The target is heavy metal-associated isoprenylated plant protein 16-like, from Lamiales.

Target sequence: MKQKIVIKVSMNDEKSRSKALKISVCVSGVESAALTGGGKNQVEVVGEGIDAVELTRRLRKNVAYAELVSVGEGKKEAP

Starting nanobody sequence: QVQLQESGGGLVQAGGSLRLSCAASGRTDNIDAMAWFRQTPGKEREFVAAIFLGDGETLYADSVKGRLTISRGNAKNTVSLQMNVLKPDDTAVYYCAAVVMYGDRAKNYWGQGTQVTVSS

A model of the two together, with the target as the first chain:
């Protein structure tokens, strides 16, 4: 089952936004990441088995202040 | 679109060293970072190390810091993982990943993996 996780990150330039994307896909289970939000201040990741706490911690350590906004599950009908 | 080929795995005694290499081919112009992950049976794939190809900054998992070193290889779009003071707990399939950036999105592409086995 795929997860969708949104993290708000205090990113203020293109370099930090690019770094946030790269760090996010280096977290176990993340298949893809995208910038979202009006000011491109959120990272949305999609994958399976993602540890949202670890993802947030990595962004805090390597990019900027970060806070978990949401954890969602894609509902998928069986085959 | 992006193909990754790992090499350098094998059997080594505890305390020994190995050097893994990964080469990316195909559409490589948007690769912004390369990374190593590892996986043991029954566990989730674990981040090991990454290098950002733009500025050379590196990241390491806490469990490997000081023993494993990621670096750019001699050839373009190649990275290496120098593995020193290997422990049986380092036994895993090591996967190379390429981080491809497209606009405001990033996606991983994976190699097939190379087995590293550390015997006591």
């Amino acid at each position: 089952m795929k997860q969708k996780i949104v993290i708000k990150v205090s990113m203020n330039d293109e370099k930090s936004r690019s770094k946030a994307l790269k760090i996010s896909v280096c977290v176990s289970g993340v298949e893809s990441a995208a910038l979202t939000g009006g000011g491109k201040n959120q990272v949305e990741v999609v994958g399976e088995g993602i540890d949202a706490v670890e993802l947030t911690r990595r962004l805090r350590k390597n990019v900027a202040y970060a806070e978990l906004v949401s954890v969602g599950e894609g509902k998928k009908e069986a085959p | 679109q992006v193909q990754l080929q790992e090499s350098g795995g094998g059997l080594v005694q505890a305390g020994g060293s190995l050097r893994l290499s990964c080469a990316a081919s195909g559409r490589t112009d948007n690769i912004d970072a390369m990374a190593w992950f590892r996986q043991t049976p029954g566990k989730e794939r674990e981040f090991v190390a990454a290098i950002f190809l733009g500025d050379g900054e590196t990241l390491y998992a806490d469990s490997v810091k000081g023993r494993l070193t990621i670096s750019r290889g001699n050839a373009k779009n190649t990275v290496s993982l120098q593995m020193n003071v290997l422990k049986p707990d380092d036994t895993a399939v090591y996967y190379c990943a390429a981080v491809v950036m497209y606009g405001d999105r990033a996606k991983n592409y994976w190699g097939q993996g190379t087995q590293v086995t550390v015997s006591s």

Every structure and binding change described here is a computational prediction, not a measurement.

## Trial 1

Q: What does K107F, an aromatic ring in place of a charge in the binder's CDR3, do?

A: It leaves predicted binding about unchanged. Lys107 only grazes target Glu31 and Ser32, whereas Phe107 rests against target Ser32, Glu77, Ala78 and Pro79. The added contact brings no clear gain, so the starting design remains the parent.

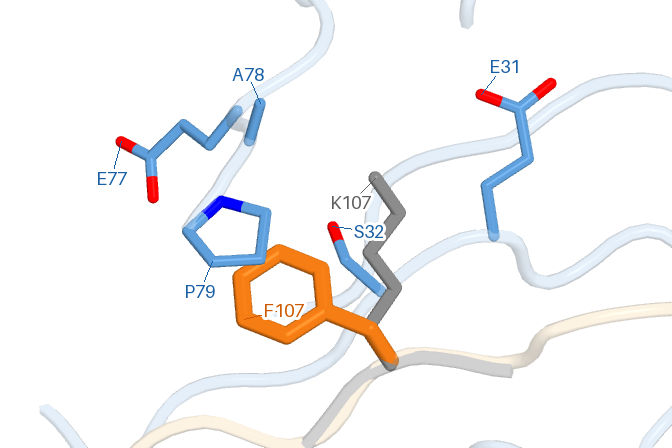
K107F beside target Glu31, Ser32 and Glu77 to Pro79, with the old side chain gray, the new one orange and target residues blue. Here and below, any dashes link polar atoms that lie close in one sampled model; the text goes by what most predictions agree on, which may be fewer bonds.

## Trial 2

Q: How does V99F, which enlarges a CDR3 side chain, fare?

A: It is predicted to diminish binding sharply. Either residue touches Val25 on the target's helix, but binder Ala106 loses its own contact with that valine. The ring may fit poorly in this parent's pose, and Val99 stays.

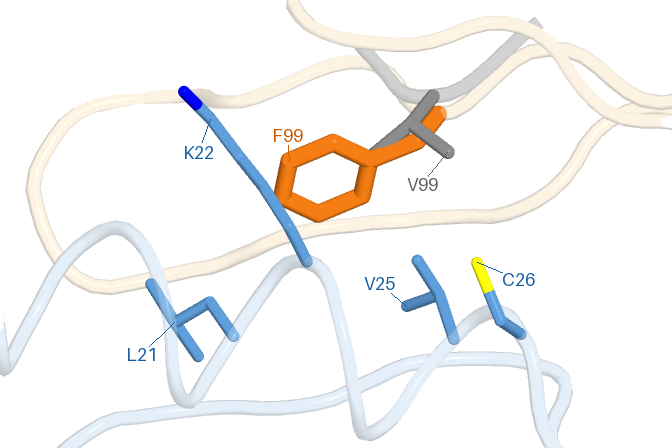
V99F with target Leu21, Lys22, Val25 and Cys26.

## Trial 3

Q: What about D32F, in CDR1?

A: This mutation is expected to help. Asp32 scarcely reaches the target, while Phe32 lies against the helix at Leu21 and Lys22, whose hydrocarbon portions plausibly suit a ring. The pose also shifts, with binder Phe37 trading target Cys26 for Val30, so the gain may not be purely local. D32F is carried forward.

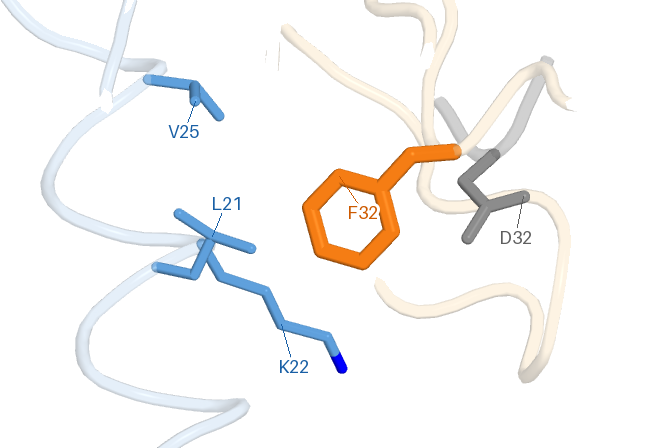
D32F with target Leu21, Lys22 and Val25, the old binder overlaid on the new pose.

## Trial 4

Q: What does V99F do with Phe32 in the binder?

A: Predicted binding is about the same. Phe99 keeps valine's contact with target Val25 and adds Val30. The shifted pose may accommodate the ring, suggesting that a mutation's cost depends on its background. The parent is unchanged.

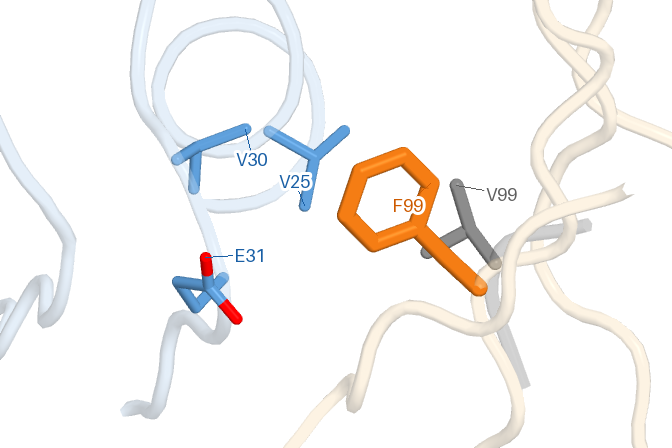
V99F with target Val25, Val30 and Glu31.

## Trial 5

Q: What follows when D104S removes a charge from CDR3?

A: Little change in binding is expected. Asp104 forms a salt bridge with target Lys40; serine gives that up but adds a hydrogen bond to the backbone of target Leu35. The effects may cancel, and Asp104 stays.

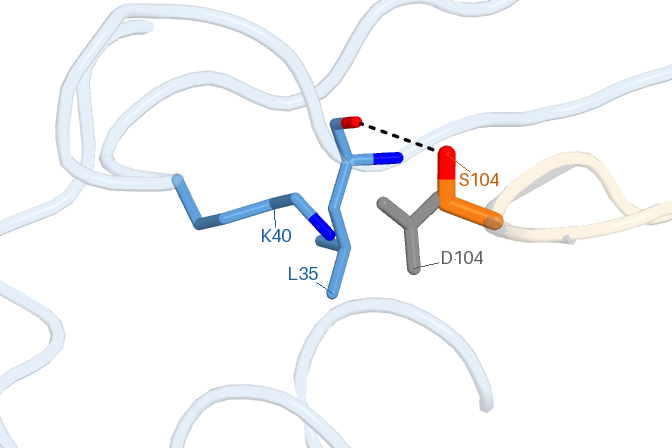
D104S with target Leu35 and Lys40.

## Trial 6

Q: How does V99I, one carbon larger, compare with the parent?

A: It is predicted to bind about equally. Isoleucine meets target Val25 just as valine does. Binder Arg105 loses a salt bridge to target Glu77 without evident cost. The mutation is not kept.

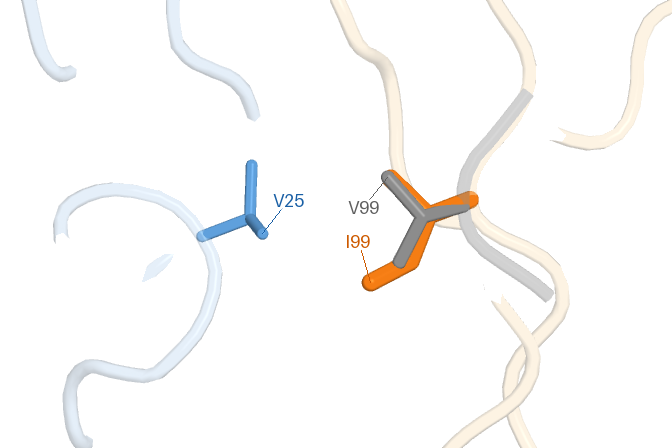
V99I with target Val25.

## Trial 7

Q: What happens when A106N places an amide in CDR3?

A: The result is expected to be a weaker binder. Ala106 pairs backbone to backbone with Ala33 on a target strand. Asparagine keeps that bond and adds others to target Ser32 and Ala33, but binder Arg105 and Lys107 lose links to target Glu77 and Ala78, respectively. Those losses may outweigh the gains, and alanine stays.

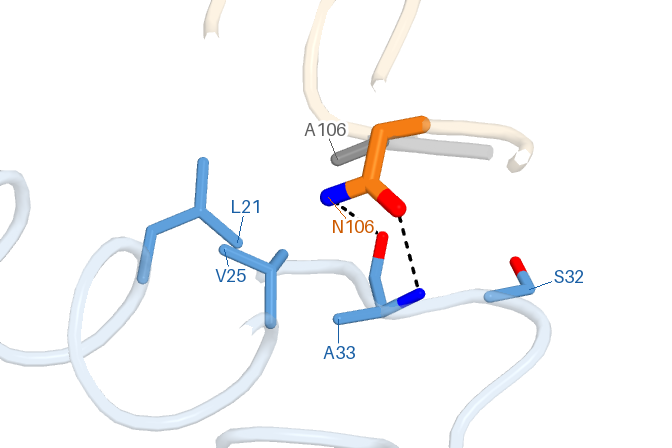
A106N with target Leu21, Val25, Ser32 and Ala33.

## Trial 8

Q: And K107F, made in the current parent?

A: It is predicted to boost binding. Lys107 touches target Ser32 and hydrogen-bonds to the Ala78 backbone; Phe107 spreads across Ser32 and the target's terminal loop, Glu77 to Pro79. Binder Tyr102 also reaches Pro79, though binder Asp104 loses its backbone bond to target Leu35. The ring's partners match those in trial 1, so they alone do not explain the different outcome. K107F joins the parent.

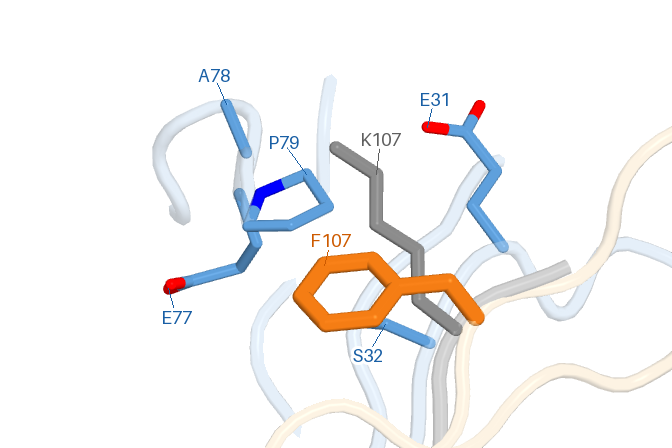
K107F with target Glu31, Ser32 and Glu77 to Pro79.

## Trial 9

Q: What does A50Q, a longer side chain in CDR2, bring?

A: It is expected to hurt. Glutamine presses against target Cys26, which alanine only brushes, but binder Phe32 and Met101 lose target Leu21, and binder Leu59 loses target Lys22. The extra bulk may nudge the helix away. Ala50 stays.

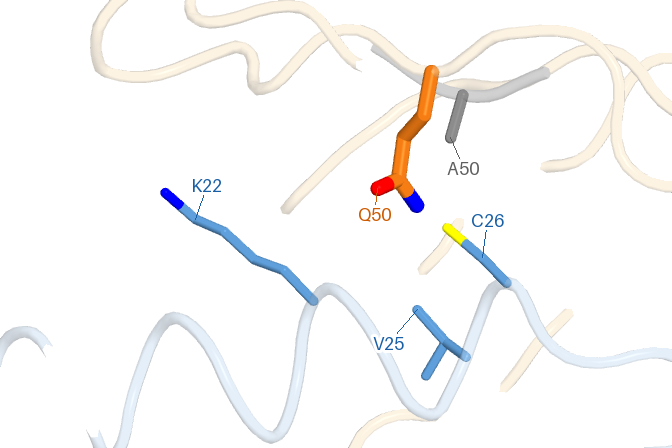
A50Q with target Lys22, Val25 and Cys26.

## Trial 10

Q: How does F107D, swapping the ring for an acid, turn out?

A: It is predicted to diminish binding. Aspartate touches only target Lys76, abandoning Ser32 and Glu77 to Pro79, and binder Tyr102 also loses Pro79. A short, charged side chain probably cannot cover this surface. Phe107 stays.

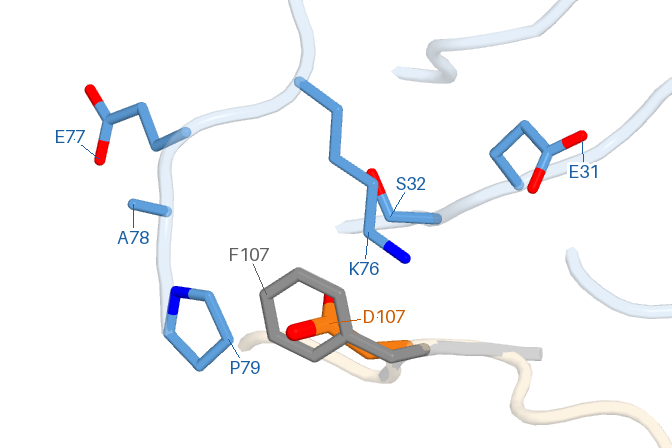
F107D with target Glu31, Ser32 and Lys76 to Pro79.

## Trial 11

Q: What is the effect of Y102R, in CDR3?

A: Predicted binding holds roughly steady. Arginine retains tyrosine's contact with target Pro79 and bonds to the Ala78 backbone. Binder Arg105 meanwhile loses target Glu77, perhaps offsetting this. The parent keeps Tyr102.

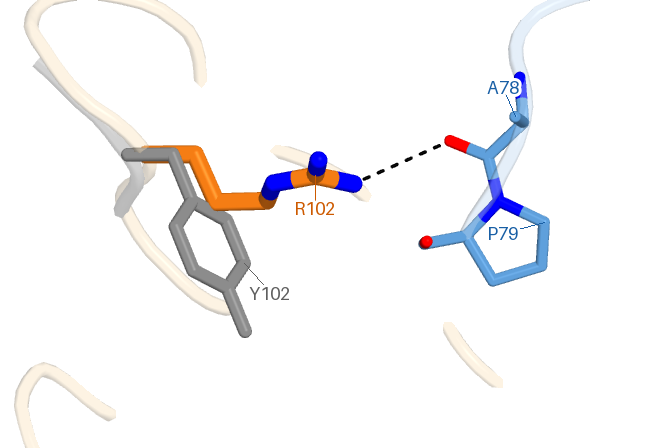
Y102R with target Ala78 and Pro79.

## Trial 12

Q: What does R105G, also in CDR3, do?

A: This design is expected to be a far weaker binder. Arg105 hydrogen-bonds to target Ser32, lies along Ala34 and forms salt bridges with target Glu44 and Glu77. Glycine merely skims target Ala33 and Ala34, and binder Phe107 loses part of its footing too. Arginine's reach and charge both seem to suit this acidic patch, and it stays.

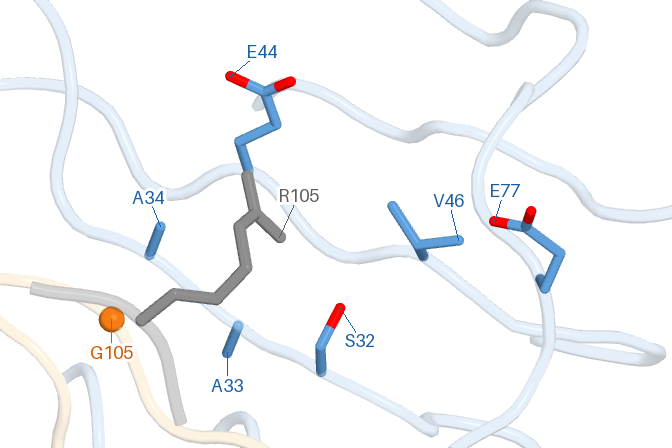
R105G with target Ser32 to Ala34, Glu44, Val46 and Glu77.

## Trial 13

Q: How does F107L, aliphatic in place of aromatic, compare?

A: The swap is expected to hurt. Leucine keeps target Ser32 but misses Glu77 to Pro79, which phenylalanine reaches. Hydrophobicity alone appears insufficient, and the ring stays.

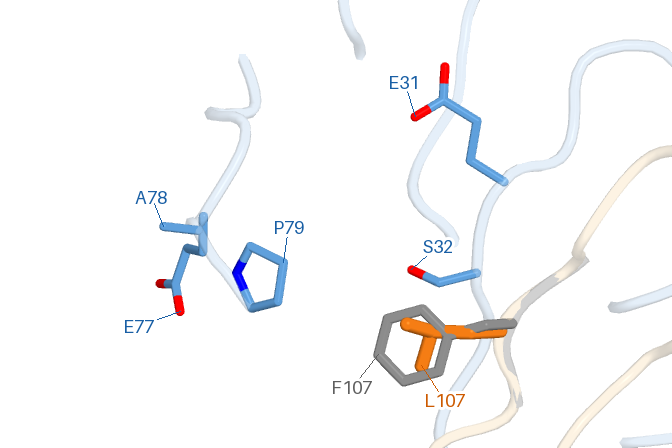
F107L with target Glu31, Ser32 and Glu77 to Pro79.

## Trial 14

Q: What about V99T, which exchanges a methyl for a hydroxyl?

A: It is predicted to boost binding. Threonine, similar in shape to valine, still sits against target Val25. Binder Phe37 regains target Cys26, while binder Leu59 loses target Lys22. These contacts do not clearly explain the gain. V99T is carried forward.

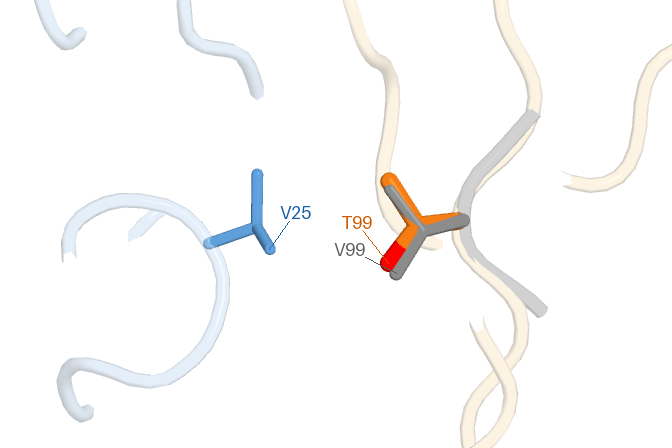
V99T with target Val25.

## Trial 15

Q: What does L59T do in CDR2?

A: It is expected to make little difference. Leu59 only brushes target Lys19 and Cys26, and threonine is similarly marginal beside Cys26, so little seems at stake. Leucine stays.

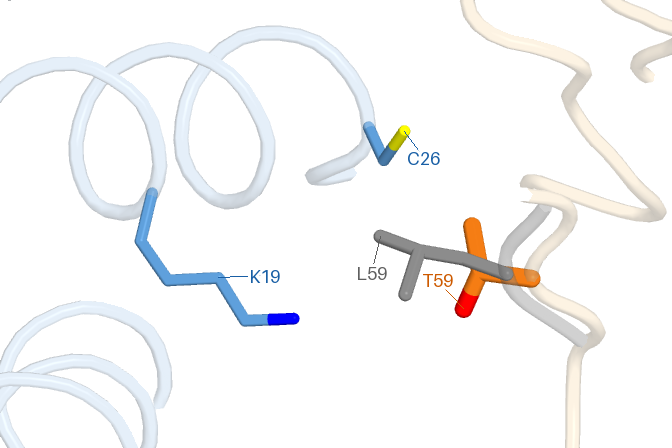
L59T with target Lys19 and Cys26.

## Trial 16

Q: How does F107E, a longer acid than aspartate, fare?

A: It is predicted to diminish binding. Glutamate holds on to target Ser32 but loses the ring's contacts with the terminal loop. Its charge may also sit poorly near target Glu31 and Glu77, although leucine's result suggests that lost coverage is reason enough. Phe107 stays.

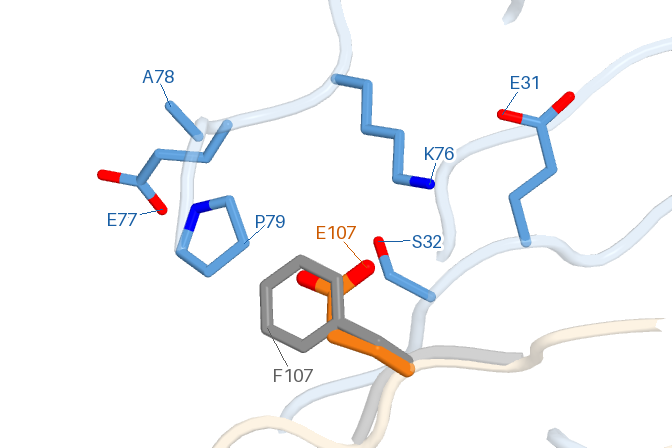
F107E with target Glu31, Ser32 and Lys76 to Pro79.

## Trial 17

Q: What happens with F32K, in CDR1?

A: It is expected to hurt greatly. Phe32 leans on target Leu21 and Lys22, whereas lysine finds no lasting contact, and binder Glu57 loses its salt bridge to target Lys19. As with the original aspartate, a charged residue seems a poor substitute for the ring, and this lysine-bearing helix may also repel it. The parent stands.

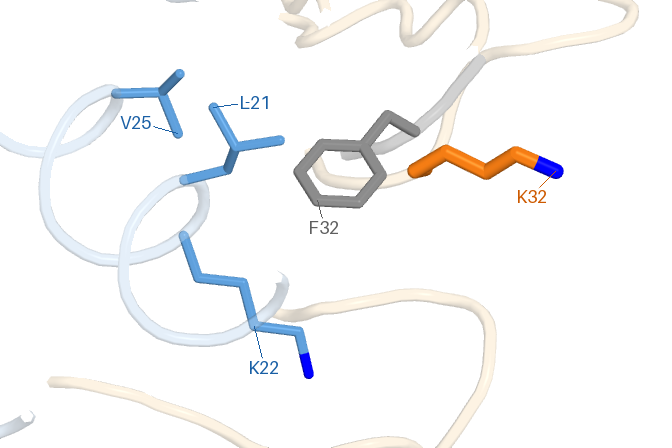
F32K with target Leu21, Lys22 and Val25.

## What the target wants

The best design is D32F/V99T/K107F, from trial 14, and it is expected to be a far stronger binder than the starting nanobody.

Final sequence: QVQLQESGGGLVQAGGSLRLSCAASGRTDNIFAMAWFRQTPGKEREFVAAIFLGDGETLYADSVKGRLTISRGNAKNTVSLQMNVLKPDDTAVYYCAATVMYGDRAFNYWGQGTQVTVSS

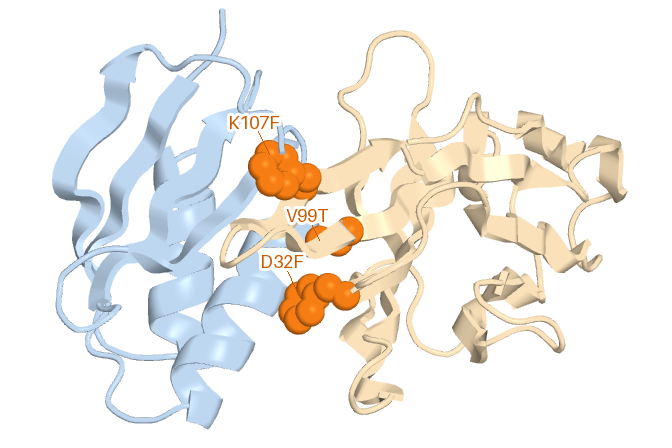
The final complex, with the target pale blue, the binder pale orange and the side chains changed by D32F/V99T/K107F as orange spheres.

Along the target's helix, the predictions favor phenylalanine at binder position 32, against Leu21 and Lys22, and a compact residue at 99, against Val25, with threonine the best of those tried. Binder Asp55 and Glu57 pair with the helix's lysines, and binder Phe37, Phe47 and Phe52 surround its Cys26, though no trial mutates these positions.

Across the target's strands and terminal loop, the predictions favor binder Arg105 reaching target Glu44, a small binder Ala106 pairing with the backbone of target Ala33, and binder Phe107 spanning target Ser32 and Glu77 to Pro79. Binder positions 59, 102 and 104 tolerate the mutations tried.

The predictions disfavor a charge at binder position 32, glycine at 105, acids or leucine at 107, and larger amides in place of Ala50 or Ala106. Phenylalanine at 99 is neutral at best. Because the same mutation can fare differently in different parents, one set aside early can be worth retesting after the pose shifts.